The target was the acyl carrier protein from Paenibacillus, with the sequence: MDQNHLYKIIRETVSLYIEEYDDDTNLLGITPVRNIIYILSDLEKGLSFVIDDFFINEVKQFSIDNLCKVIPKYLFQTANN

The starting binder was a nanobody (VHH), numbered sequentially along the chain shown: QVQLVESGGGLVQAGDSLRVSCAGSGFFFSDFEMGWFRQAPGKEREFVASISPDGSTDYADSVRGRFTISRDNAESMMYLQMNSLKPEDTAVYYCAARIILLRGGRRLVFLDYWGQGTQVTVSS

This is the structural model for those sequences.
């Protein structure tokens, strides 16, 4: 997985819902949870991975940095999970 | 950074009342189901009370009628009013914030945050 490409995808997705942020900002502190859910749903569809309890527990903070670190670990899972 | 900070614990006598508080920061407080749990020495943590975003409440049988949970979304505060305290209520009281999602009929614990606790001690 190309990290620069993943960062671009995540930033573009976040920007649909949130105007101002840094890559290390915990998005829970600056937007309602419904936008976090929308962002994750869009990423799930666009990257063809499945969000499960293990993913949620591993992210810890919902920043672009953390999403970019954790998502690649889940891209190798089958889509039927 | 998400934080939950409990306060208001202390030493009281059986029959007394006490109010504990939980301050939330770093998240939109009104989105979360909020709750109180407690853990006595040598025992497992147990549910005490919860309050949903719409204000609906639930209580453990052991505290129903004596404890009242409430929230102030504008101040990002949750409270537990504890009346008619018993020695059995002695525990560390924890504040919790939770979002649960249903995905394809499965219950997913999306977010699950905890405070560090406040000690309540009820002497006989």

All structures and binding outcomes described here were predicted by computation, and none was measured.

The first design combined the binder mutations F28N, R98M, R103S and R106G. In the parent sequence, F28 in CDR1 lay against target I30, T31 and P32. In CDR3, R98 had no stable target contact, R103 formed a salt bridge with target E44 and a hydrogen bond to the target I51 backbone, and R106 grazed target D53. For the binder carrying these mutations, the predicted association was disfavored relative to the parent sequence. No binding mode could be modelled reliably, and the loss could not be assigned to any one mutation.

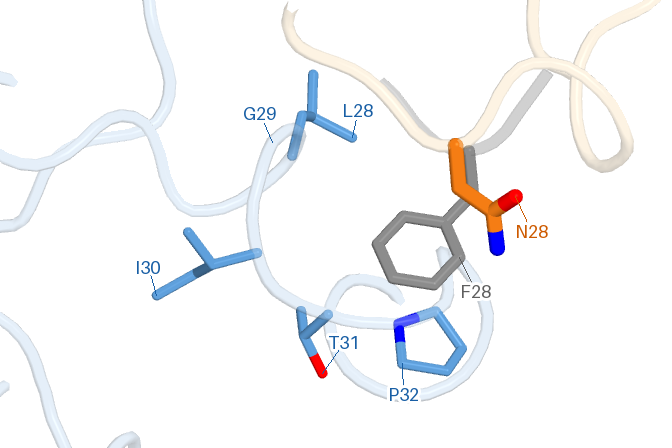
Binder F28N near target I30, T31 and P32, with the old side chain in gray, the new one in orange and target residues in blue. Only one of the repeated predictions is pictured each time, with dashes for its possible hydrogen bonds; some don't hold up in repeat predictions, and the text doesn't count them.

R103L alone replaced the CDR3 arginine that bonded to target E44 and I51. Applied to this binder, it was predicted to be beneficial, and the design became the parent sequence. L103 rested against target L40, S41 and I51, while binder R106 took over both of the former arginine's bonds. Binder L108 gained target I51, although binder F32 lost target V33 and binder F110 lost target I37 and L40. The benefit probably came from adding nonpolar contact while a nearby arginine preserved the charge pairing.

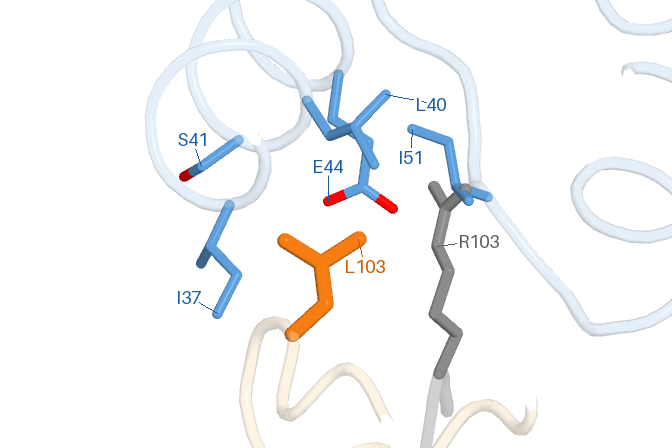
Binder R103L with target L40, S41, E44 and I51, the old binder superimposed on the new pose.

L102F, L108Y and L111N were introduced together in CDR3. L102 had brushed target I37, L108 had contacted target I51, D52, D53 and I56, and L111 had leaned on target K60. With these mutations, predicted binding came out weaker than for the parent sequence. The complex was too uncertain to assign new contacts. A bulkier ring may have fitted poorly at binder position 108, but that change was not isolated.

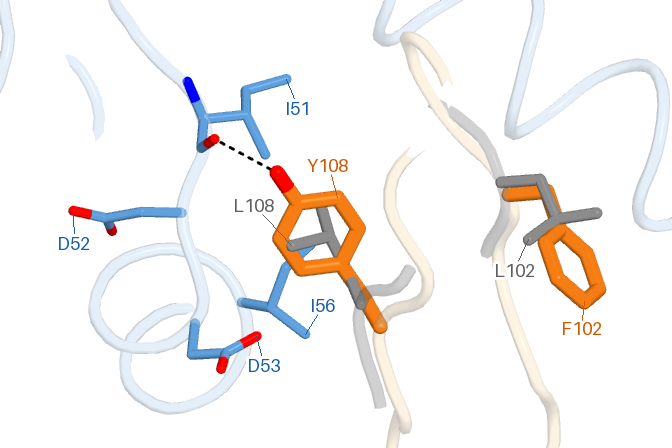
Binder L108Y and L102F, shown with target I51, D52, D53 and I56.

D31G removed the CDR1 side chain that touched target V33 and hydrogen-bonded to its backbone. For this design, the modelled association was strongly disfavored relative to the parent sequence, and no dependable pose emerged. Glycine has no side chain to accept a hydrogen bond and also makes a loop more flexible, so CDR1 may have lost an anchor.

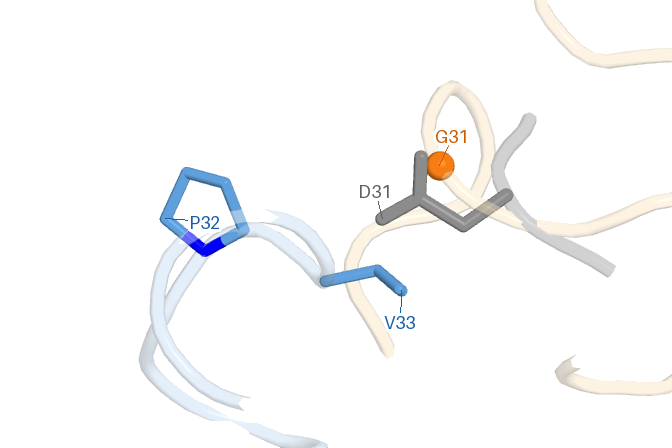
Binder D31G beside target P32 and V33.

D31V exchanged the same aspartate, the partner of target V33, for a branched nonpolar residue. The mutation was predicted to be highly detrimental to binding, and the binder could not be placed with confidence. Since valine offers nonpolar surface yet also fared badly, the two substitutions together suggested that the side-chain hydrogen bond mattered more than simply filling the space.

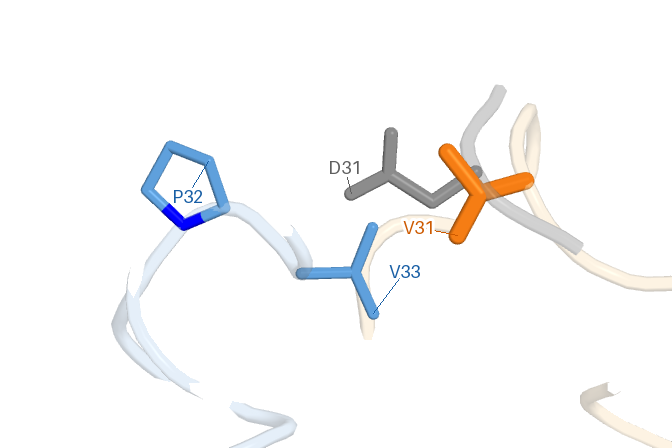
Binder D31V beside target P32 and V33.

F110L altered the CDR3 residue that sat against target L28, I56 and F62. With leucine there, computed binding came out weaker than for the parent sequence. L110 reached the same target residues, so the contacts alone did not explain the result. A smaller, nonaromatic side chain may have covered this hydrophobic patch less fully.

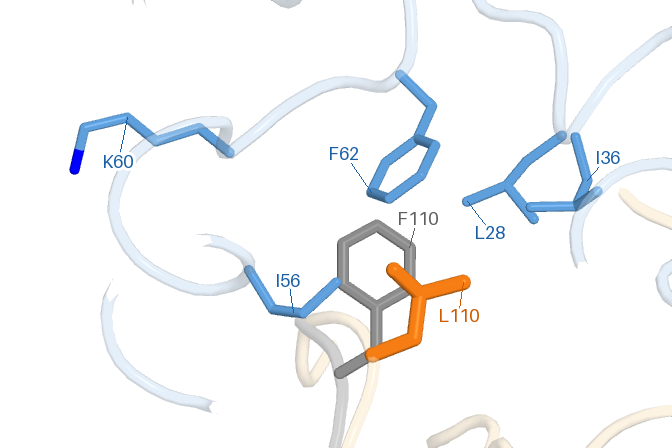
Binder F110L among target L28, I56 and F62.

The next design changed three CDR3 leucines through L101I, L103M and L108R. L101 had touched target I37, L103 had met target L40, S41 and I51, and L108 had covered target I51, D52, D53 and I56. For the binder carrying this set, the predicted association was disfavored relative to the parent sequence. No reliable structure was obtained. Arginine could in principle pair with the target aspartates, but any such benefit was not evident in this combination.

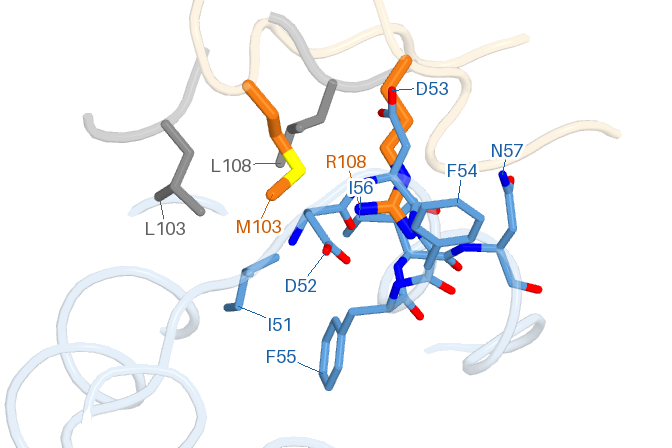
Binder L108R and L103M with target I51, D52, D53 and I56, the variant superimposed on the earlier design's pose.

F110W enlarged the binder ring that faced target L28, I56 and F62. It was predicted to be neutral for binding, and phenylalanine was retained. W110 kept target I56 and F62 and added a hydrogen bond to the I56 backbone, while contact with target L28 passed to binder I99. Taken with F110L, this suggested a preference for an aromatic residue, with no net reward for the larger ring.

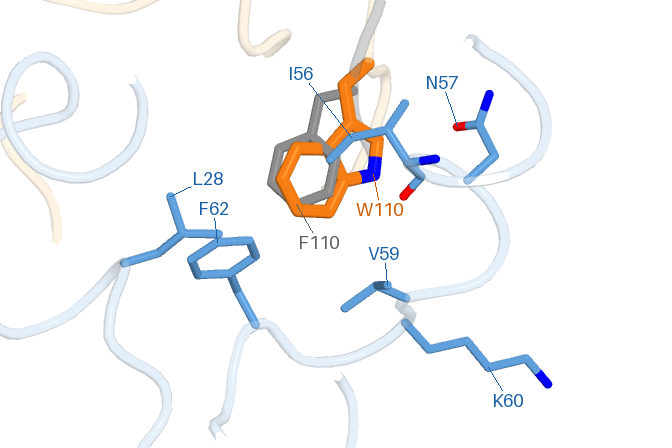
Binder F110W among target L28, I56, K60 and F62.

D31E and F32W in CDR1 were combined with L111D in CDR3. D31 had bonded to the target V33 backbone, F32 had no persistent target contact, and L111 had rested on target K60. With these mutations, predicted binding came out much stronger than for the parent sequence, and all three were carried forward. E31 preserved the hydrogen bond and contacted target P32 as well as V33, W32 reached target L28, and D111 only skimmed target N57 and K60. Elsewhere, binder I99 gained target L28, binder L101 gained target I36 and binder Y113 hydrogen-bonded to target N26, whereas binder L108 lost target I51. The larger CDR1 side chains plausibly extended the interface while keeping the carboxylate anchor, although the individual contributions were not separated.

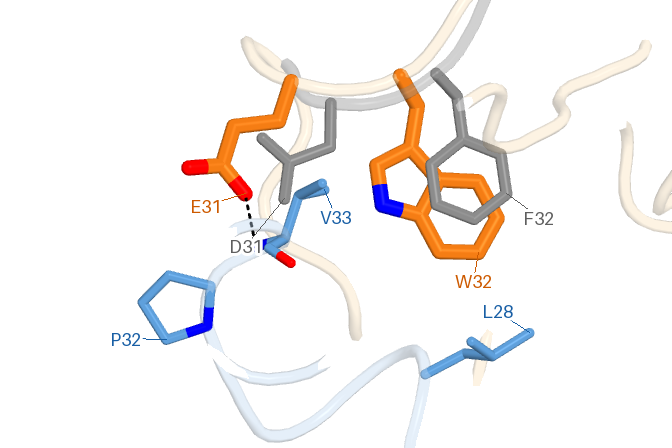
Binder D31E and F32W with target L28, P32 and V33.

I99L moved the side-chain branch of a CDR3 residue that touched target L28 and V33. For the binder carrying I99L, the computed association was favored over the parent sequence, and the mutation was kept. L99 retained only target V33, so added contacts could not account for the gain. Leucine may simply have fitted that nonpolar surface with less strain.

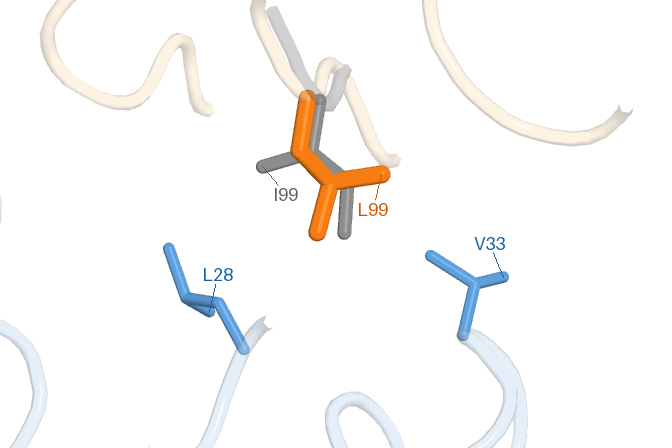
Binder I99L next to target L28 and V33.

F28N, E31D, L102F and V109G were then applied together. In CDR1, F28 had lain against target T31 and P32, and E31 had engaged target P32 and V33. In CDR3, L102 had marginal contact with target I37, and the V109 backbone had hydrogen-bonded to target D53. The combination was predicted to be highly detrimental to binding. N28 made only glancing contacts, D31 held target V33 but not P32, and F102 remained peripheral. G109 kept its backbone bond and, like binder D111, gained one to target N57, while binder L101 lost target I36. Reduced coverage of target T31 and P32 was one possible cause, as was greater loop flexibility from the glycine.

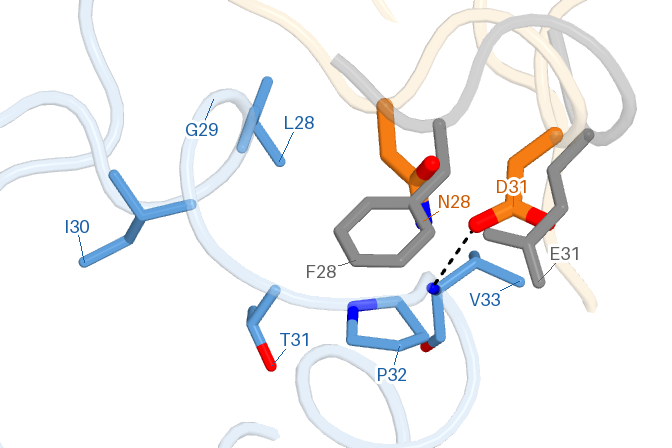
Binder F28N and E31D along target residues L28 to V33.

L108E placed a carboxylate at the CDR3 position that contacted target D52 and I56. With L108E, modelled binding came out much weaker than for the parent sequence. E108 still touched target D52 and hydrogen-bonded to the target D53 backbone, but it lost target I56, and binder V109 lost its backbone bond to D53. Repulsion from the two target aspartates, along with the loss of nonpolar contact, probably outweighed the new bond.

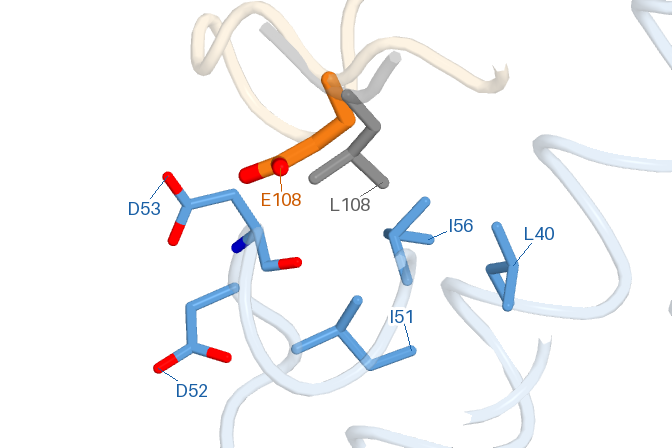
Binder L108E with target I51, D52, D53 and I56.

F28Y added a hydroxyl to the CDR1 ring lying on target T31 and P32. For this design, the predicted association was on par with the parent sequence, which was left unchanged. Y28 made the same contacts, suggesting that the ring provided the interaction and the hydroxyl added little.

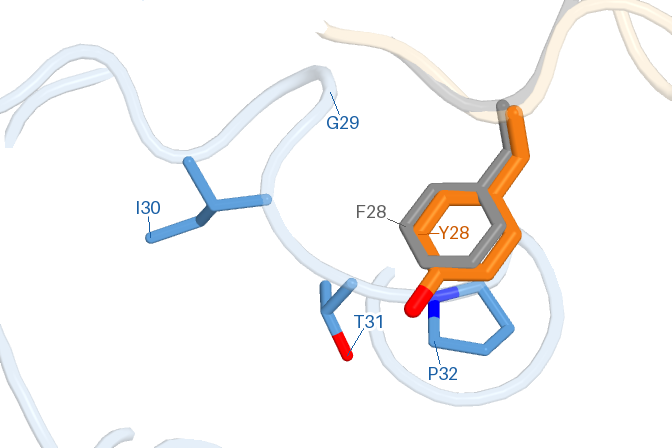
Binder F28Y beside target G29, I30, T31 and P32.

V109A shortened the CDR3 residue whose backbone hydrogen-bonded to target D53. Applied alone, it was predicted to be neutral for binding and was not adopted. A109 kept the bond, consistent with a position that acted through its main chain and had little need for the bulk of valine.

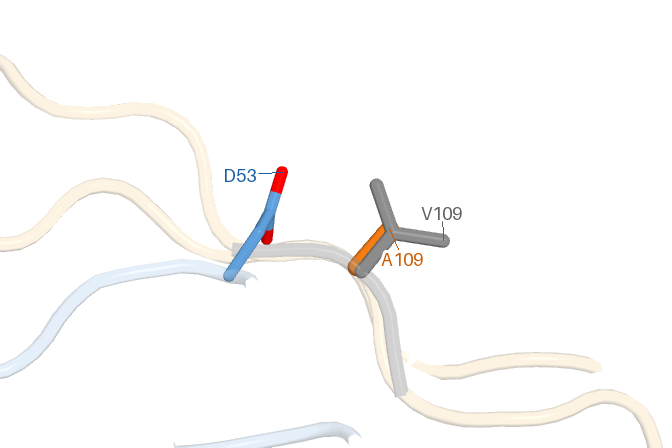
Binder V109A next to target D53.

L101I reshaped a CDR3 side chain that spanned V33, I36, I37 and L40 on a target helix. With L101I, computed binding came out about equal to that of the parent sequence, and leucine stayed. I101 contacted only target I37. The narrower footprint carried no evident cost, which suggested that the other contacts were dispensable when a similarly sized aliphatic residue occupied the site.

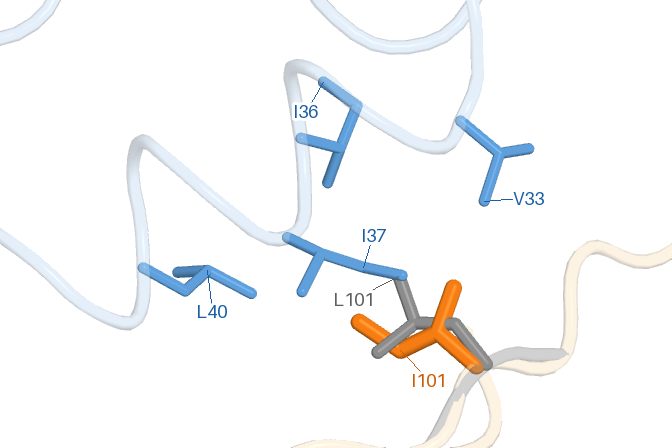
Binder L101I against target V33, I36, I37 and L40.

Another design combined F28Y, V109A, D111P and D112Y. Binder F28 had covered target T31 and P32, and the V109 backbone had bonded to target D53. Further along CDR3, D111 had only brushed target N57 and K60, and D112 had no lasting target contact. For the binder carrying all four, the predicted association was favored over the parent sequence, and this design replaced it. Y28 and A109 kept the earlier interactions, P111 settled against target N57, and Y112 found no steady partner. Because F28Y and V109A were each neutral alone, the gain probably involved D111P, D112Y or an interplay among the mutations. Proline may have stiffened the loop, and removing two negative charges may have suited this acidic target.

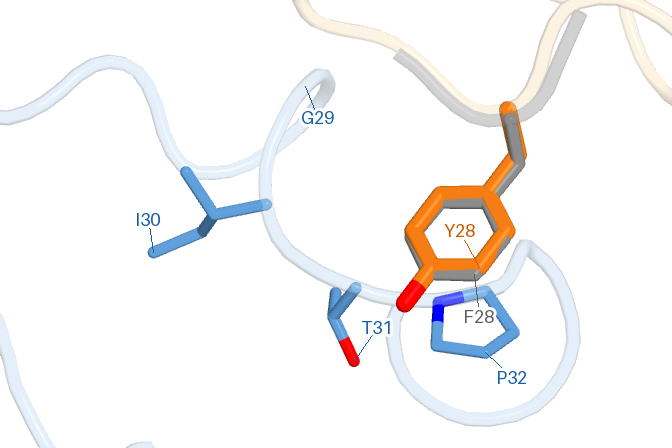
Binder F28Y, shown with target residues G29 to P32.

L101Y put a large aromatic residue in place of the CDR3 leucine facing target V33, I36, I37 and L40. It was predicted to be highly detrimental to binding. Y101 retained only target I37. Isoleucine had lost the same contacts without penalty, so the likelier cause was that the bulk or polar hydroxyl of tyrosine was poorly accommodated against this hydrophobic helix face.

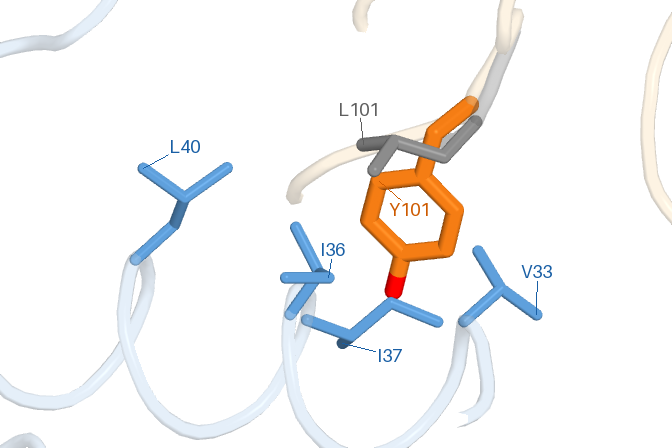
Binder L101Y against target V33, I36, I37 and L40.

E31D in CDR1 was introduced with L103R, R106G and A109G in CDR3. E31 had engaged target P32 and V33, and L103 had contacted target L40, S41, E44 and I51. R106 had bonded to target E44 and the I51 backbone, and the A109 backbone to target D53. With these mutations, predicted binding came out weaker than for the parent sequence. D31 kept target V33 but lost P32, G106 made no stable contact, and G109 lost the backbone bond. R103 resumed the bonds to target E44 and I51, and neighboring contacts shifted, with binder L99 and F110 reaching target I36. One arginine thus stood in for a leucine and an arginine, reversing the earlier favorable arrangement, which may have contributed to the loss.

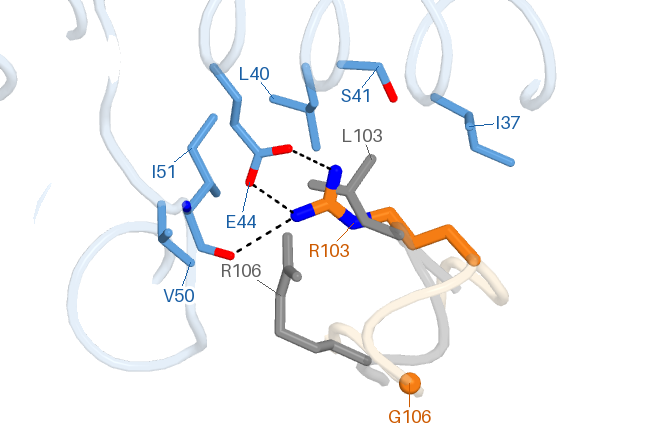
Binder L103R and R106G with target L40, S41, E44 and I51.

The best design overall carried F28Y, D31E, F32W, I99L, R103L, V109A, L111P and D112Y relative to the start. Its interface was modelled with confidence, and it was predicted to bind far better than the starting nanobody. Its sequence was: QVQLVESGGGLVQAGDSLRVSCAGSGFYFSEWEMGWFRQAPGKEREFVASISPDGSTDYADSVRGRFTISRDNAESMMYLQMNSLKPEDTAVYYCAARLILLLGGRRLAFPYYWGQGTQVTVSS

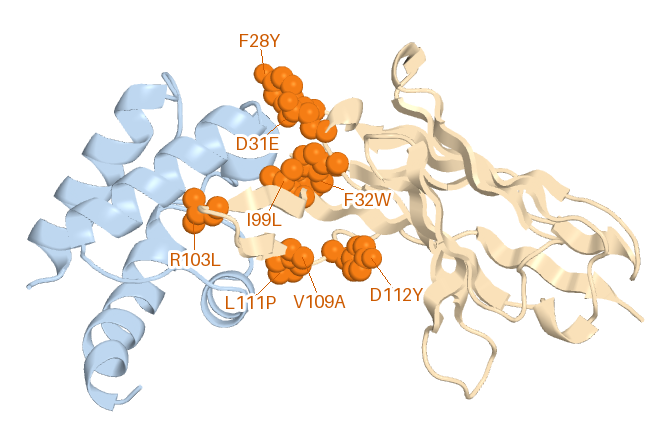
The whole final complex, with the target in pale blue, the binder in pale orange and side chains that differ from the start as orange spheres.

Overall, the predictions favored a binder that covered the target's hydrophobic surface with CDR3 and secured the edges with polar bonds. In CDR3, they favored leucine at position 99 against target V33, leucine or isoleucine at 101 against target I37, and an aromatic residue at 110 against target I56 and F62. Leucine was preferred at binder position 103, with R106 supplying the salt bridge to target E44. Binder L108 suited the surface around target I51 and D52, and either valine or alanine at 109 supported the backbone bond to target D53. In CDR1, the predictions favored a carboxylate at position 31 for the target V33 backbone and accepted phenylalanine or tyrosine at 28 over target T31 and P32. Binder E31, W32, P111 and Y112 were favored only as members of combinations.

The clearest changes to avoid, by prediction, were glycine or valine at binder position 31, tyrosine at 101, a negative charge at 108 beside the target aspartates and, less severely, leucine at 110. Designs that put asparagine at 28 or glycine at 106 or 109 were also disfavored, although those mutations were never examined alone.